Designing a minibinder against an actinomycete acetyltransferase

The target was a ribosomal protein N-acetylase from Actinomycetes, possibly one domain of the full protein: MDSVEIVAGSFQLRPCQTVDTEWICRACQDPDIQRWTRVPSPYRSNDAFAFVTDFVPRSWESGRAAPFGVFDAVSGEGLGTVSLVSMDLGDGLAEIGYWVAPWARRRGVATAGTVAVARWAFGTLGVARLSWMAEVGNHGSRAVAERAGFTVEGTLRDRIRRRDGSRADAWIGSLLPTDLKD

The starting design was a 91-residue minibinder: MIDFEDDSFYFNLAKNGIKKVLKEKFPGYSEEELEEIAKEILELMANYPFDEMLDKVAEKFGFTEEEKQKLKEALDKEFEKRLEFYKGQFR

This is the structural model for those sequences.
């Protein structure tokens, strides 16, 4: 499918491109991103390159995922990512995920981006249920999901495989079109 | 510039997936030739949409339209396999 751009208040959402490689690599050095996600560790510049040249364009083209970068609408600064990390549009299902660069925290980046992507997914893609998952203990991710209107539905045992092969419990939640406020 | 000898996880995952597809679809090519084609695909992906990249690769290496279409389908299937690792970035 064709990629889209979304304006969300002071933020612009668009697919990351080759020009974004440097700030993505820099953000992914962050210990909290490394702790709560399975980004490569150590994270190298060619990992960011593969992300923007393989994952991003191939996900959009194939319709298997819809990754967005979140940017300051005025300065153009890269602030984080918000993505439909998987989609089953035949059944009206998608999963959302996000991370925020360490320099962009406490600005509502992930919450605003999540709401914007959710509205687009419901209105344009016909998604009926949006899901969210995070490792138990990732309170930052859960706070974003709850502020965006997600209902936390439970805990999945050993759902997440960590980089080292160990497993962790995951919170699971959902957002429906009727949950979004006008 | 791409560093093809970098031990980057995502990059190597993409490169090796592409090489595997090329080896399966073009078994008469040497390992050196498959490496060259995989590098060209990765470099062109940085600058062109996927279908346009495939057109340029097919022209450069003499692939027919049928071979190009089969390569496209196989590369898409291989991308699906590595997509799970990229999704880990969000979990």
């Amino acid at each position: 499918m064709d990629s889209v751009e979304i304006v969300a208040g002071s933020f612009q959402l668009r697919p990351c491109q080759t020009v974004d490689t440097e700030w993505i690599c820099r953000a992914c050095q962050d210990p909290d991103i490394q702790r709560w996600t399975r980004v490569p560790s150590p994270y190298r510049s060619n990992d960011a390159f593969a992300f923007v040249t393989d994952f991003v364009p191939r996900s959009w083209e194939s319709g298997r995922a819809a990754p967005f970068g979140v940017f300051d609408a005025v300065s153009g600064e890269g602030l984080g990512t918000v993505s439909l990390v998987s989609m089953d549009l035949g059944d009206g299902l998608a999963e959302i995920g996000y991370w925020v660069a360490p320099w962009a925290r406490r600005r509502g980046v992930a919450t605003a981006g999540t709401v914007a992507v959710a509205r687009w997914a419901f209105g344009t893609l016909g998604v009926a249920r949006l899901s969210w998952m995070a490792e138990v203990g990732n309170h930052g991710s859960r706070a974003v999901a709850e502020r965006a209107g997600f209902t936390v539905e439970g805990t999945l045992r050993d759902r997440i495989r960590r980089r080292d092969g160990s497993r962790a419990d995951a919170w699971i939640g959902s957002l429906l079109p009727t949950d979004l406020k006008d | 510039m791409i560093d093809f000898e970098d031990d980057s996880f995502y990059f190597n995952l993409a490169k090796n997936g592409i090489k595997k597809v090329l080896k399966e679809k073009f078994p008469g090519y040497s390992e050196e030739e498959l490496e060259e084609i995989a590098k060209e695909i990765l470099e062109l992906m940085a600058n062109y949409p996927f279908d346009e990249m495939l057109d340029k690769v097919a022209e450069k290496f003499g692939f027919t339209e049928e071979e190009k279409q089969k390569l496209k389908e196989a590369l898409d299937k291989e991308f699906e396999k590595r997509l799970e690792f990229y999704k880990g970035q969000f979990r």

The site ran along the target helix bearing Asp47, Phe51, Asp54, Phe55 and Arg58, and took in neighbouring loops and the strands around Val85 and Tyr98. The binder's N-terminal region lay near target Asn46 and Asp47, its fourth helix lay against target Phe55 and Arg58, and its C-terminal tail reached the strands.

All structures and all shifts in binding described here were computed, and none was checked by experiment. Each candidate carried binder mutations made on the baseline, the best design up to that point.

Candidate 1. Ala14Asn with Phe50Tyr scored below the baseline. In the third helix, Tyr50 added a hydrogen bond to target Arg58 and packing against Glu61, while Asn14 in the first helix merely grazed target Asp54, as alanine had. Binder Ala46 lost its backbone hydrogen bond to target Thr18, a possible cost that offset the gains. Neither mutation was kept.

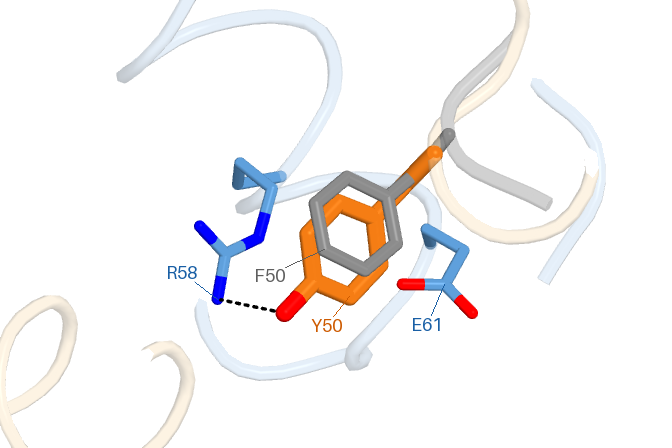
Phe50Tyr beside target Arg58 and Glu61, with the old side chain gray, the new one orange and target residues blue. Throughout, dashed lines are the polar contacts of just the one model drawn; the text counts only contacts that most of the models share.

Candidate 2. Leu42Gln, Ala46Val and Gln89Glu were predicted to weaken binding and were discarded. In the second helix, Gln42 gave up a faint contact with target Phe49, and Val46 reached target Thr53 but lost the bond to Thr18. In the tail, Glu89 traded target Phe51 for Arg38. Binder Phe11 also left target Phe49, so poorer coverage of that ring may have mattered.

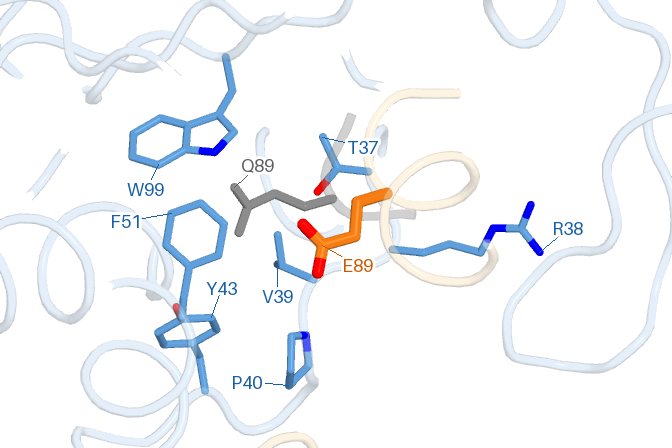
Gln89Glu among target residues including Arg38, Val39 and Phe51.

Candidate 3. With Tyr10Asn and Ala38Leu, the modelled interface improved. Asn10 preserved the tyrosine's contacts with target Pro40 and Asp47 and added a hydrogen bond to the Asp47 backbone, a job well suited to a short amide. Leu38, in the second helix, made no steady target contact, though an indirect contribution could not be excluded. Both mutations entered the baseline.

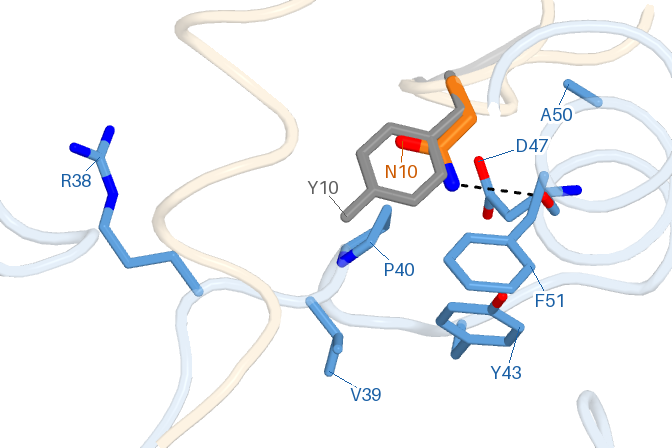
Tyr10Asn near target Pro40, Tyr43 and Asp47.

Candidate 4. Asp51Asn and Arg91Tyr scored about level with the baseline, which stayed in place. Asn51 removed a negative charge from beside target Glu61. At the tail's tip, Tyr91 packed widely around target Trp36 and Tyr98 and avoided a like charge at Arg105, but gave up the salt bridge to Asp32. Gains and losses may have cancelled.

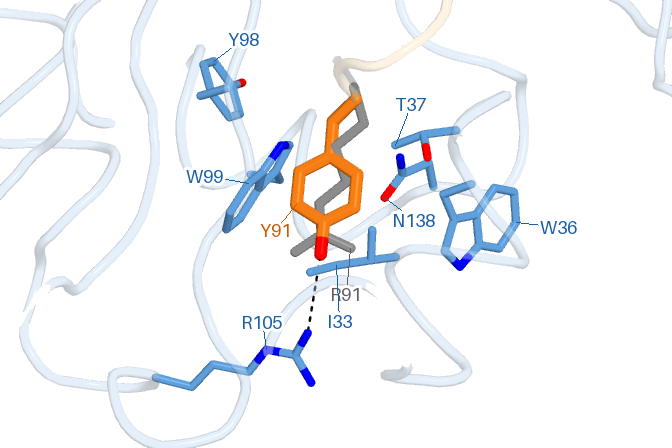
Arg91Tyr among target residues including Trp36, Tyr98 and Trp99.

Candidate 5. Tyr86Arg, Gln89Leu and Phe90Leu scored far below the baseline and were rejected. The complex could not be modelled reliably, so the new contacts were unknown. Previously, Tyr86 and Phe90 had both rested on target Phe51 and Phe55, and Gln89 on target Val39. Removing both rings plausibly undermined a hydrophobic anchor.

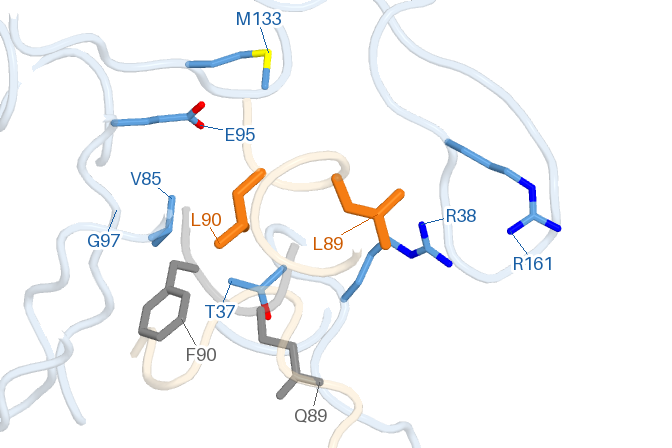
Phe90Leu and Gln89Leu laid onto the earlier design's pose, near target Arg38, Val85 and Gly97.

Candidate 6. Phe79Asp, Lys87Arg and Gln89Lys were predicted to weaken binding greatly, and were dropped. No dependable binding arrangement emerged. In the baseline, Phe79 had lain against target Phe55, Arg58 and Ser59, Lys87 against target Val85 and Ser86, and Gln89 against target Val39. A carboxylate facing Phe55 was a reasonable suspect, since burying charge is costly, but its effect was not isolated.

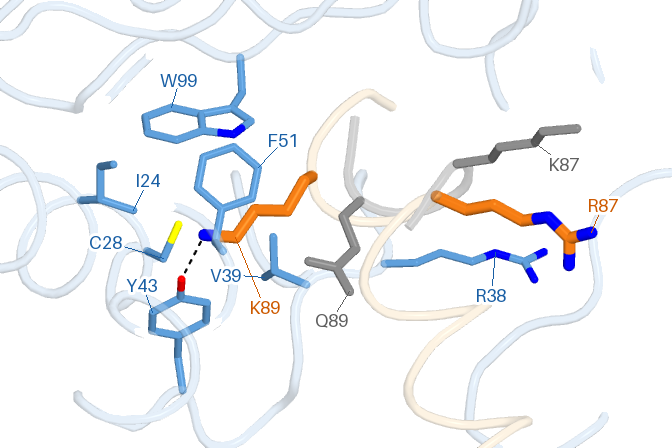
Gln89Lys and Lys87Arg with target residues including Arg38, Val39 and Phe51.

Candidate 7. The modelled interface deteriorated with Asp3Gly, Asn10Asp and Asp76Tyr, so none was retained. Asp10 lost the hydrogen bond to the backbone of target Asp47 and put a like charge beside it. Unlike an amide, a carboxylate cannot donate such a bond. Tyr76, in the fourth helix, exchanged a salt bridge with target Arg58 for contacts with Glu61 and Ser62. Position 3 only brushed target Asn46 in either form.

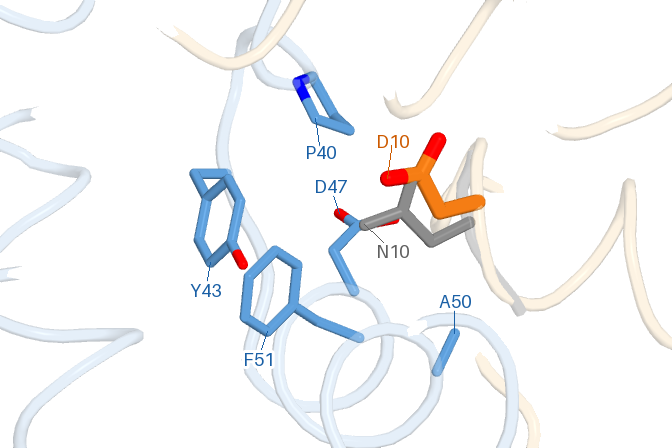
Asn10Asp near target Pro40 and Asp47.

Candidate 8. Tyr86Leu with Arg91Lys scored well below the baseline and was set aside. Leu86 still touched target Phe55 but no longer Phe51. Lys91 packed against target Thr37 and Tyr98, yet lost the salt bridge to Asp32, the contact with Trp36 and the backbone bond to Tyr98. These chemically mild substitutions apparently loosened both the helix end and the tail.

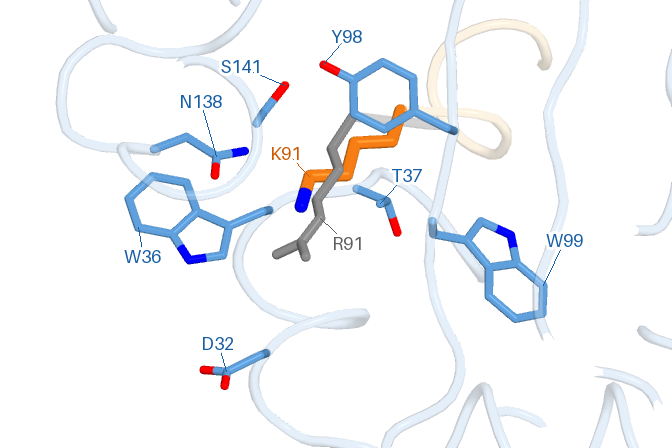
Arg91Lys among target residues including Asp32, Trp36, Thr37 and Tyr98.

Candidate 9. Ala14His, Met45Glu and Arg82Tyr made the modelled interface deteriorate sharply and were not kept. All three positions bordered target Asp54. His14 gained a hydrogen bond to it, but Glu45 lost the methionine's packing there and Tyr82 lost the arginine's salt bridge. The new bond probably could not repay those losses.

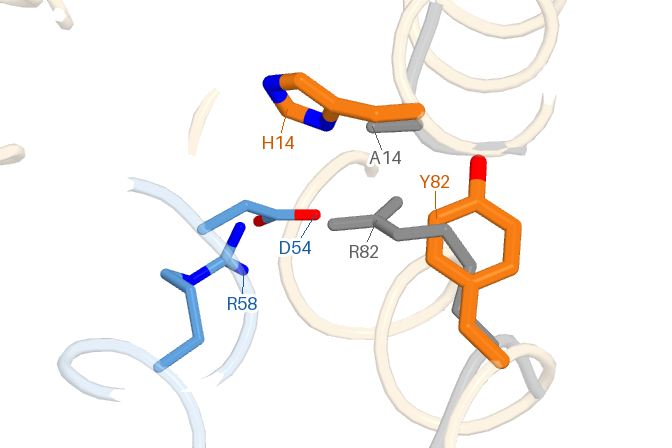
Arg82Tyr and Ala14His with target Asp54 and Arg58.

Candidate 10. Ala14Leu, Pro49Thr and Glu80Asp were predicted to strengthen binding and became part of the baseline. Leu14 packed against target Ala50 and Asp54, apparently filling space that alanine had left open. Thr49, in a loop, had no steady target contact, and Asp80 preserved the salt bridge to target Arg64. Leucine offered the most direct explanation, although binder Asp3 and Asp6 also gained polar contacts.

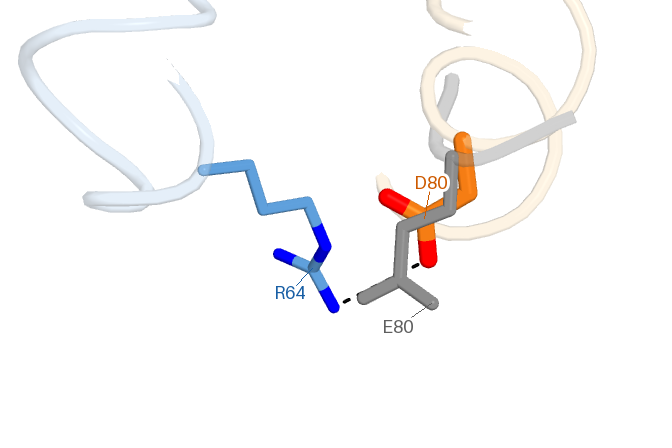
Glu80Asp beside target Arg64.

Candidate 11. Asp6Gln, Asp80Ile and Arg91Gln scored above the baseline, and all were carried forward. Gln6 gave up a salt bridge to target Arg44 but hydrogen-bonded to Ser45 and the Asn46 backbone. Ile80 packed against target Arg64 without a salt bridge. Arg91 had paired with target Glu95 in the latest baseline, whereas Gln91 settled against target Trp36, Thr37 and Tyr98, bonding to Asn138 and the Tyr98 backbone. Packing and neutral hydrogen bonds seemed to outweigh the lost charge pairs.

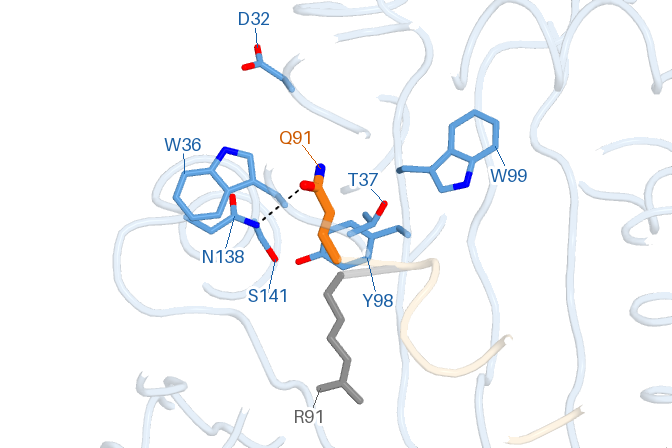
Arg91Gln among target residues including Trp36, Tyr98 and Asn138.

Candidate 12. Asp76Leu with Tyr86Lys was predicted to weaken binding severely, and the baseline stood. The binder could not be placed with confidence. The mutations removed the aspartate that had paired with target Arg58 and the ring that had covered target Phe51 and Phe55. Either loss could have been responsible.

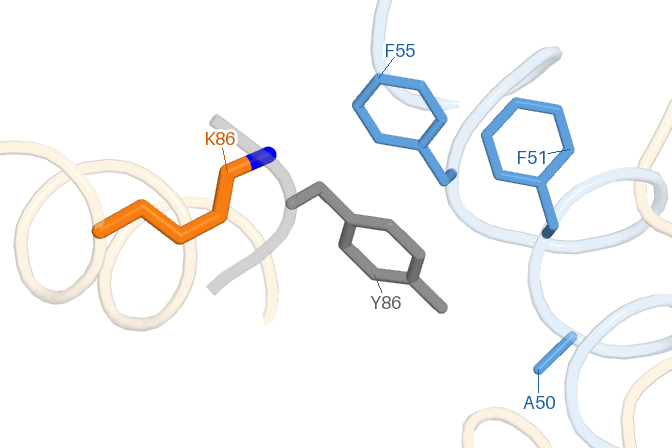
Tyr86Lys laid onto the earlier design's pose, near target Ala50, Phe51 and Phe55.

Candidate 13. Under Phe90Trp and Gln91Leu, the modelled interface deteriorated. Trp90 still reached target Phe51 and Phe55 and made a backbone bond to Tyr98, but stopped packing against Ser83 and Tyr98. Leu91 was left with glancing contacts and no bonds to target Tyr98 or Asn138. The larger ring may have displaced the tail. Both mutations were discarded.

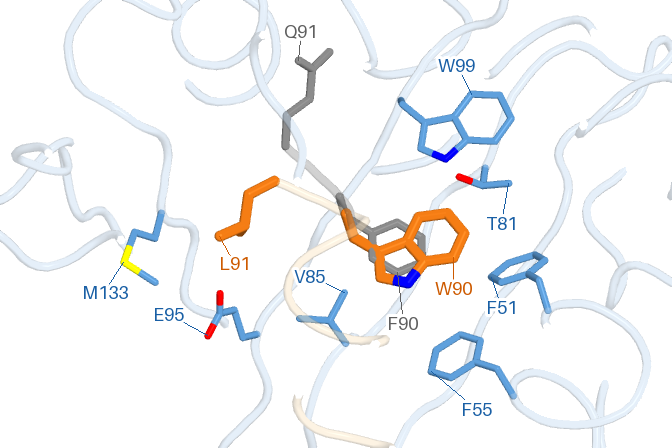
Phe90Trp and Gln91Leu among target residues including Phe51, Phe55, Val85 and Met133.

Candidate 14. Phe11Tyr and Asp51Gln left predicted binding essentially unchanged and were not adopted. Tyr11 kept its packing on target Asn46 and Phe49 and added a backbone bond to Asp47, while nearby N-terminal contacts slipped. Gln51 removed the like charge near target Glu61. As in candidate 4, relieving that repulsion brought no net gain.

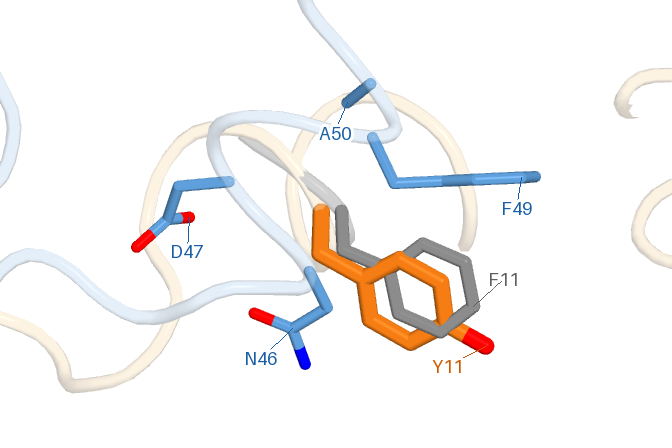
Phe11Tyr near target Asn46, Asp47 and Phe49.

Candidate 15. Gln6Ser, Asp7Ser and Ile80Asp scored below the baseline and were rejected. Ser6 bonded to target Arg44 but lacked the glutamine's packing and its bonds to Ser45 and Asn46, probably for want of reach. Ser7 kept the backbone bond to target Arg44. Asp80 restored the salt bridge to target Arg64, which was not enough to rescue the set.

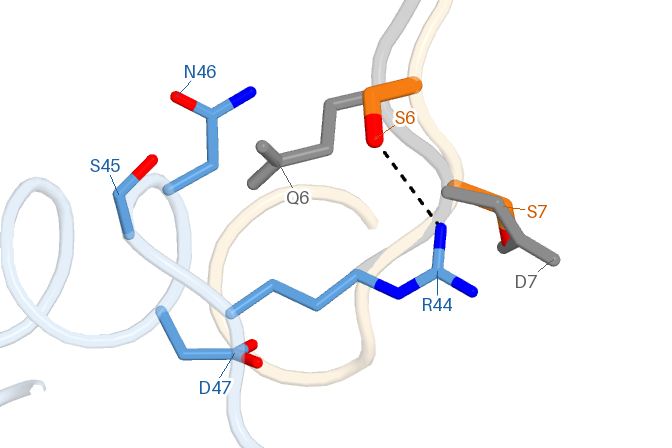
Gln6Ser and Asp7Ser beside target Arg44, Ser45, Asn46 and Asp47.

Candidate 16. Leu42Ile, Phe90Ile and Gln91Ile scored roughly even with the baseline, which was retained. Ile90 held target Phe51, Phe55 and Val85 and took over the backbone bond to Tyr98, while Ile91 touched only target Val85. Ile42 packed against target Phe49, and binder Tyr86 gained a bond to target Asp54, perhaps in compensation. A ring at position 90 was therefore dispensable in this combination.

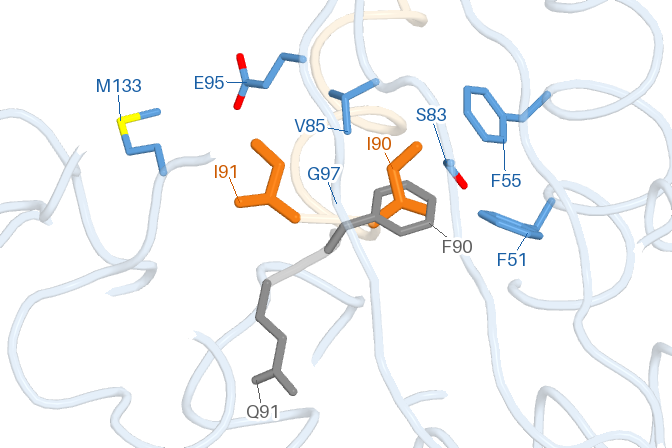
Phe90Ile and Gln91Ile among target residues including Phe51, Phe55 and Val85.

Candidate 17. Asn10Tyr, Tyr86Met and Phe90His were predicted to weaken binding and went no further. Tyr10 forfeited the extra bond to the backbone of target Asp47. Met86 lost target Phe51, and the more polar His90 stayed on the strands but left both target Phe51 and Phe55. Uncovering this aromatic patch was a likely cost.

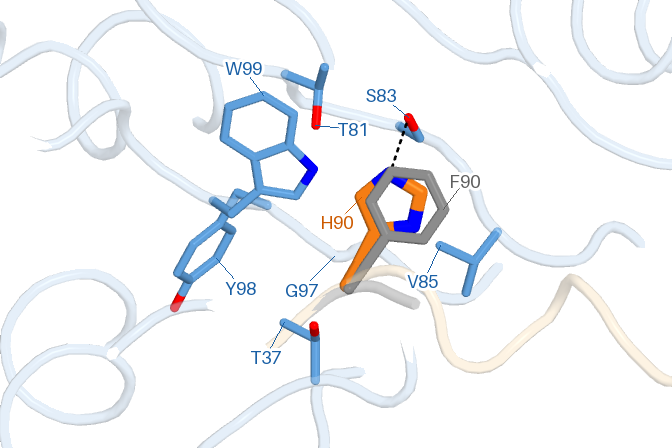
Phe90His near target Ser83, Val85, Gly97 and Tyr98.

Candidate 18. With Ile80Lys and Gln91Leu, the modelled interface deteriorated, so the baseline remained. Lys80 still packed against target Arg64 but brought a positive charge close to it. Leu91 bonded to target Tyr98 and Asn138 through its backbone, yet shifted from Trp36 and Thr37 toward Gly97 and Met133. Repulsion, the altered tail, or both could explain the result.

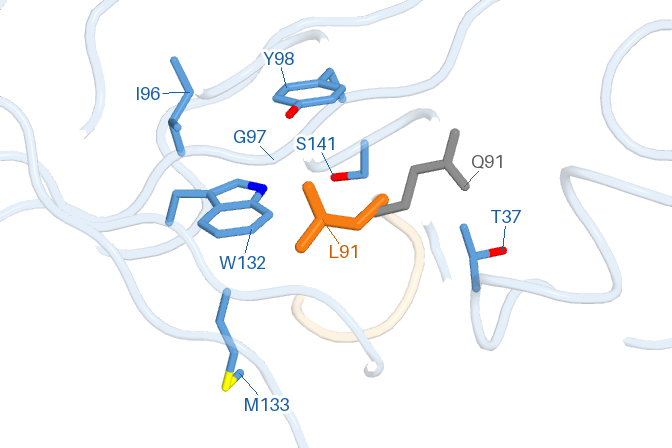
Gln91Leu among target residues including Gly97, Tyr98 and Met133.

The best design overall was candidate 11: MIDFEQDSFNFNLLKNGIKKVLKEKFPGYSEEELEEILKEILELMANYTFDEMLDKVAEKFGFTEEEKQKLKEALDKEFIKRLEFYKGQFQ

It differed from the start by Asp6Gln, Tyr10Asn, Ala14Leu, Ala38Leu, Pro49Thr, Glu80Ile and Arg91Gln. It scored far above the starting design, and its interface was predicted with confidence.

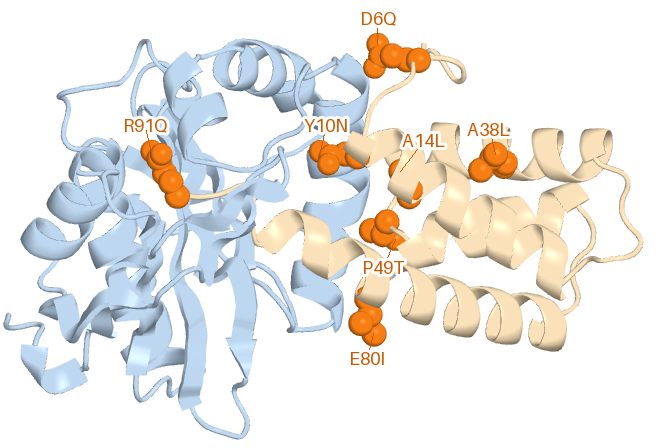
The final complex, with the target pale blue, the binder pale orange and side chains that differ from the start as orange spheres.

Because mutations always came in groups, the preferences of single positions remained inferences. Above all, the predictions favored hydrophobic cover for target Phe51 and Phe55, supplied by binder Phe79, Leu83, Tyr86 and Phe90. Every candidate that replaced Tyr86 scored lower. Position 90 tolerated isoleucine in one combination, whereas sets containing leucine, histidine or tryptophan there fared worse.

Around that core, the predictions favored neutral amides at binder positions 6, 10 and 91, bonding to the target at Ser45 and Asn46, at Asp47, and at Tyr98 and Asn138, respectively. They also favored leucine at position 14 against target Ala50 and Asp54, and isoleucine at position 80 against target Arg64. Binder Asp76 and Arg82 appeared worth keeping as salt-bridge partners for target Arg58 and Asp54, while neutralizing binder Asp51 offered no evident benefit. The changes to avoid, by these predictions, were charged side chains on the aromatic patch, an acid at position 10 beside target Asp47, and a base at position 80 beside target Arg64.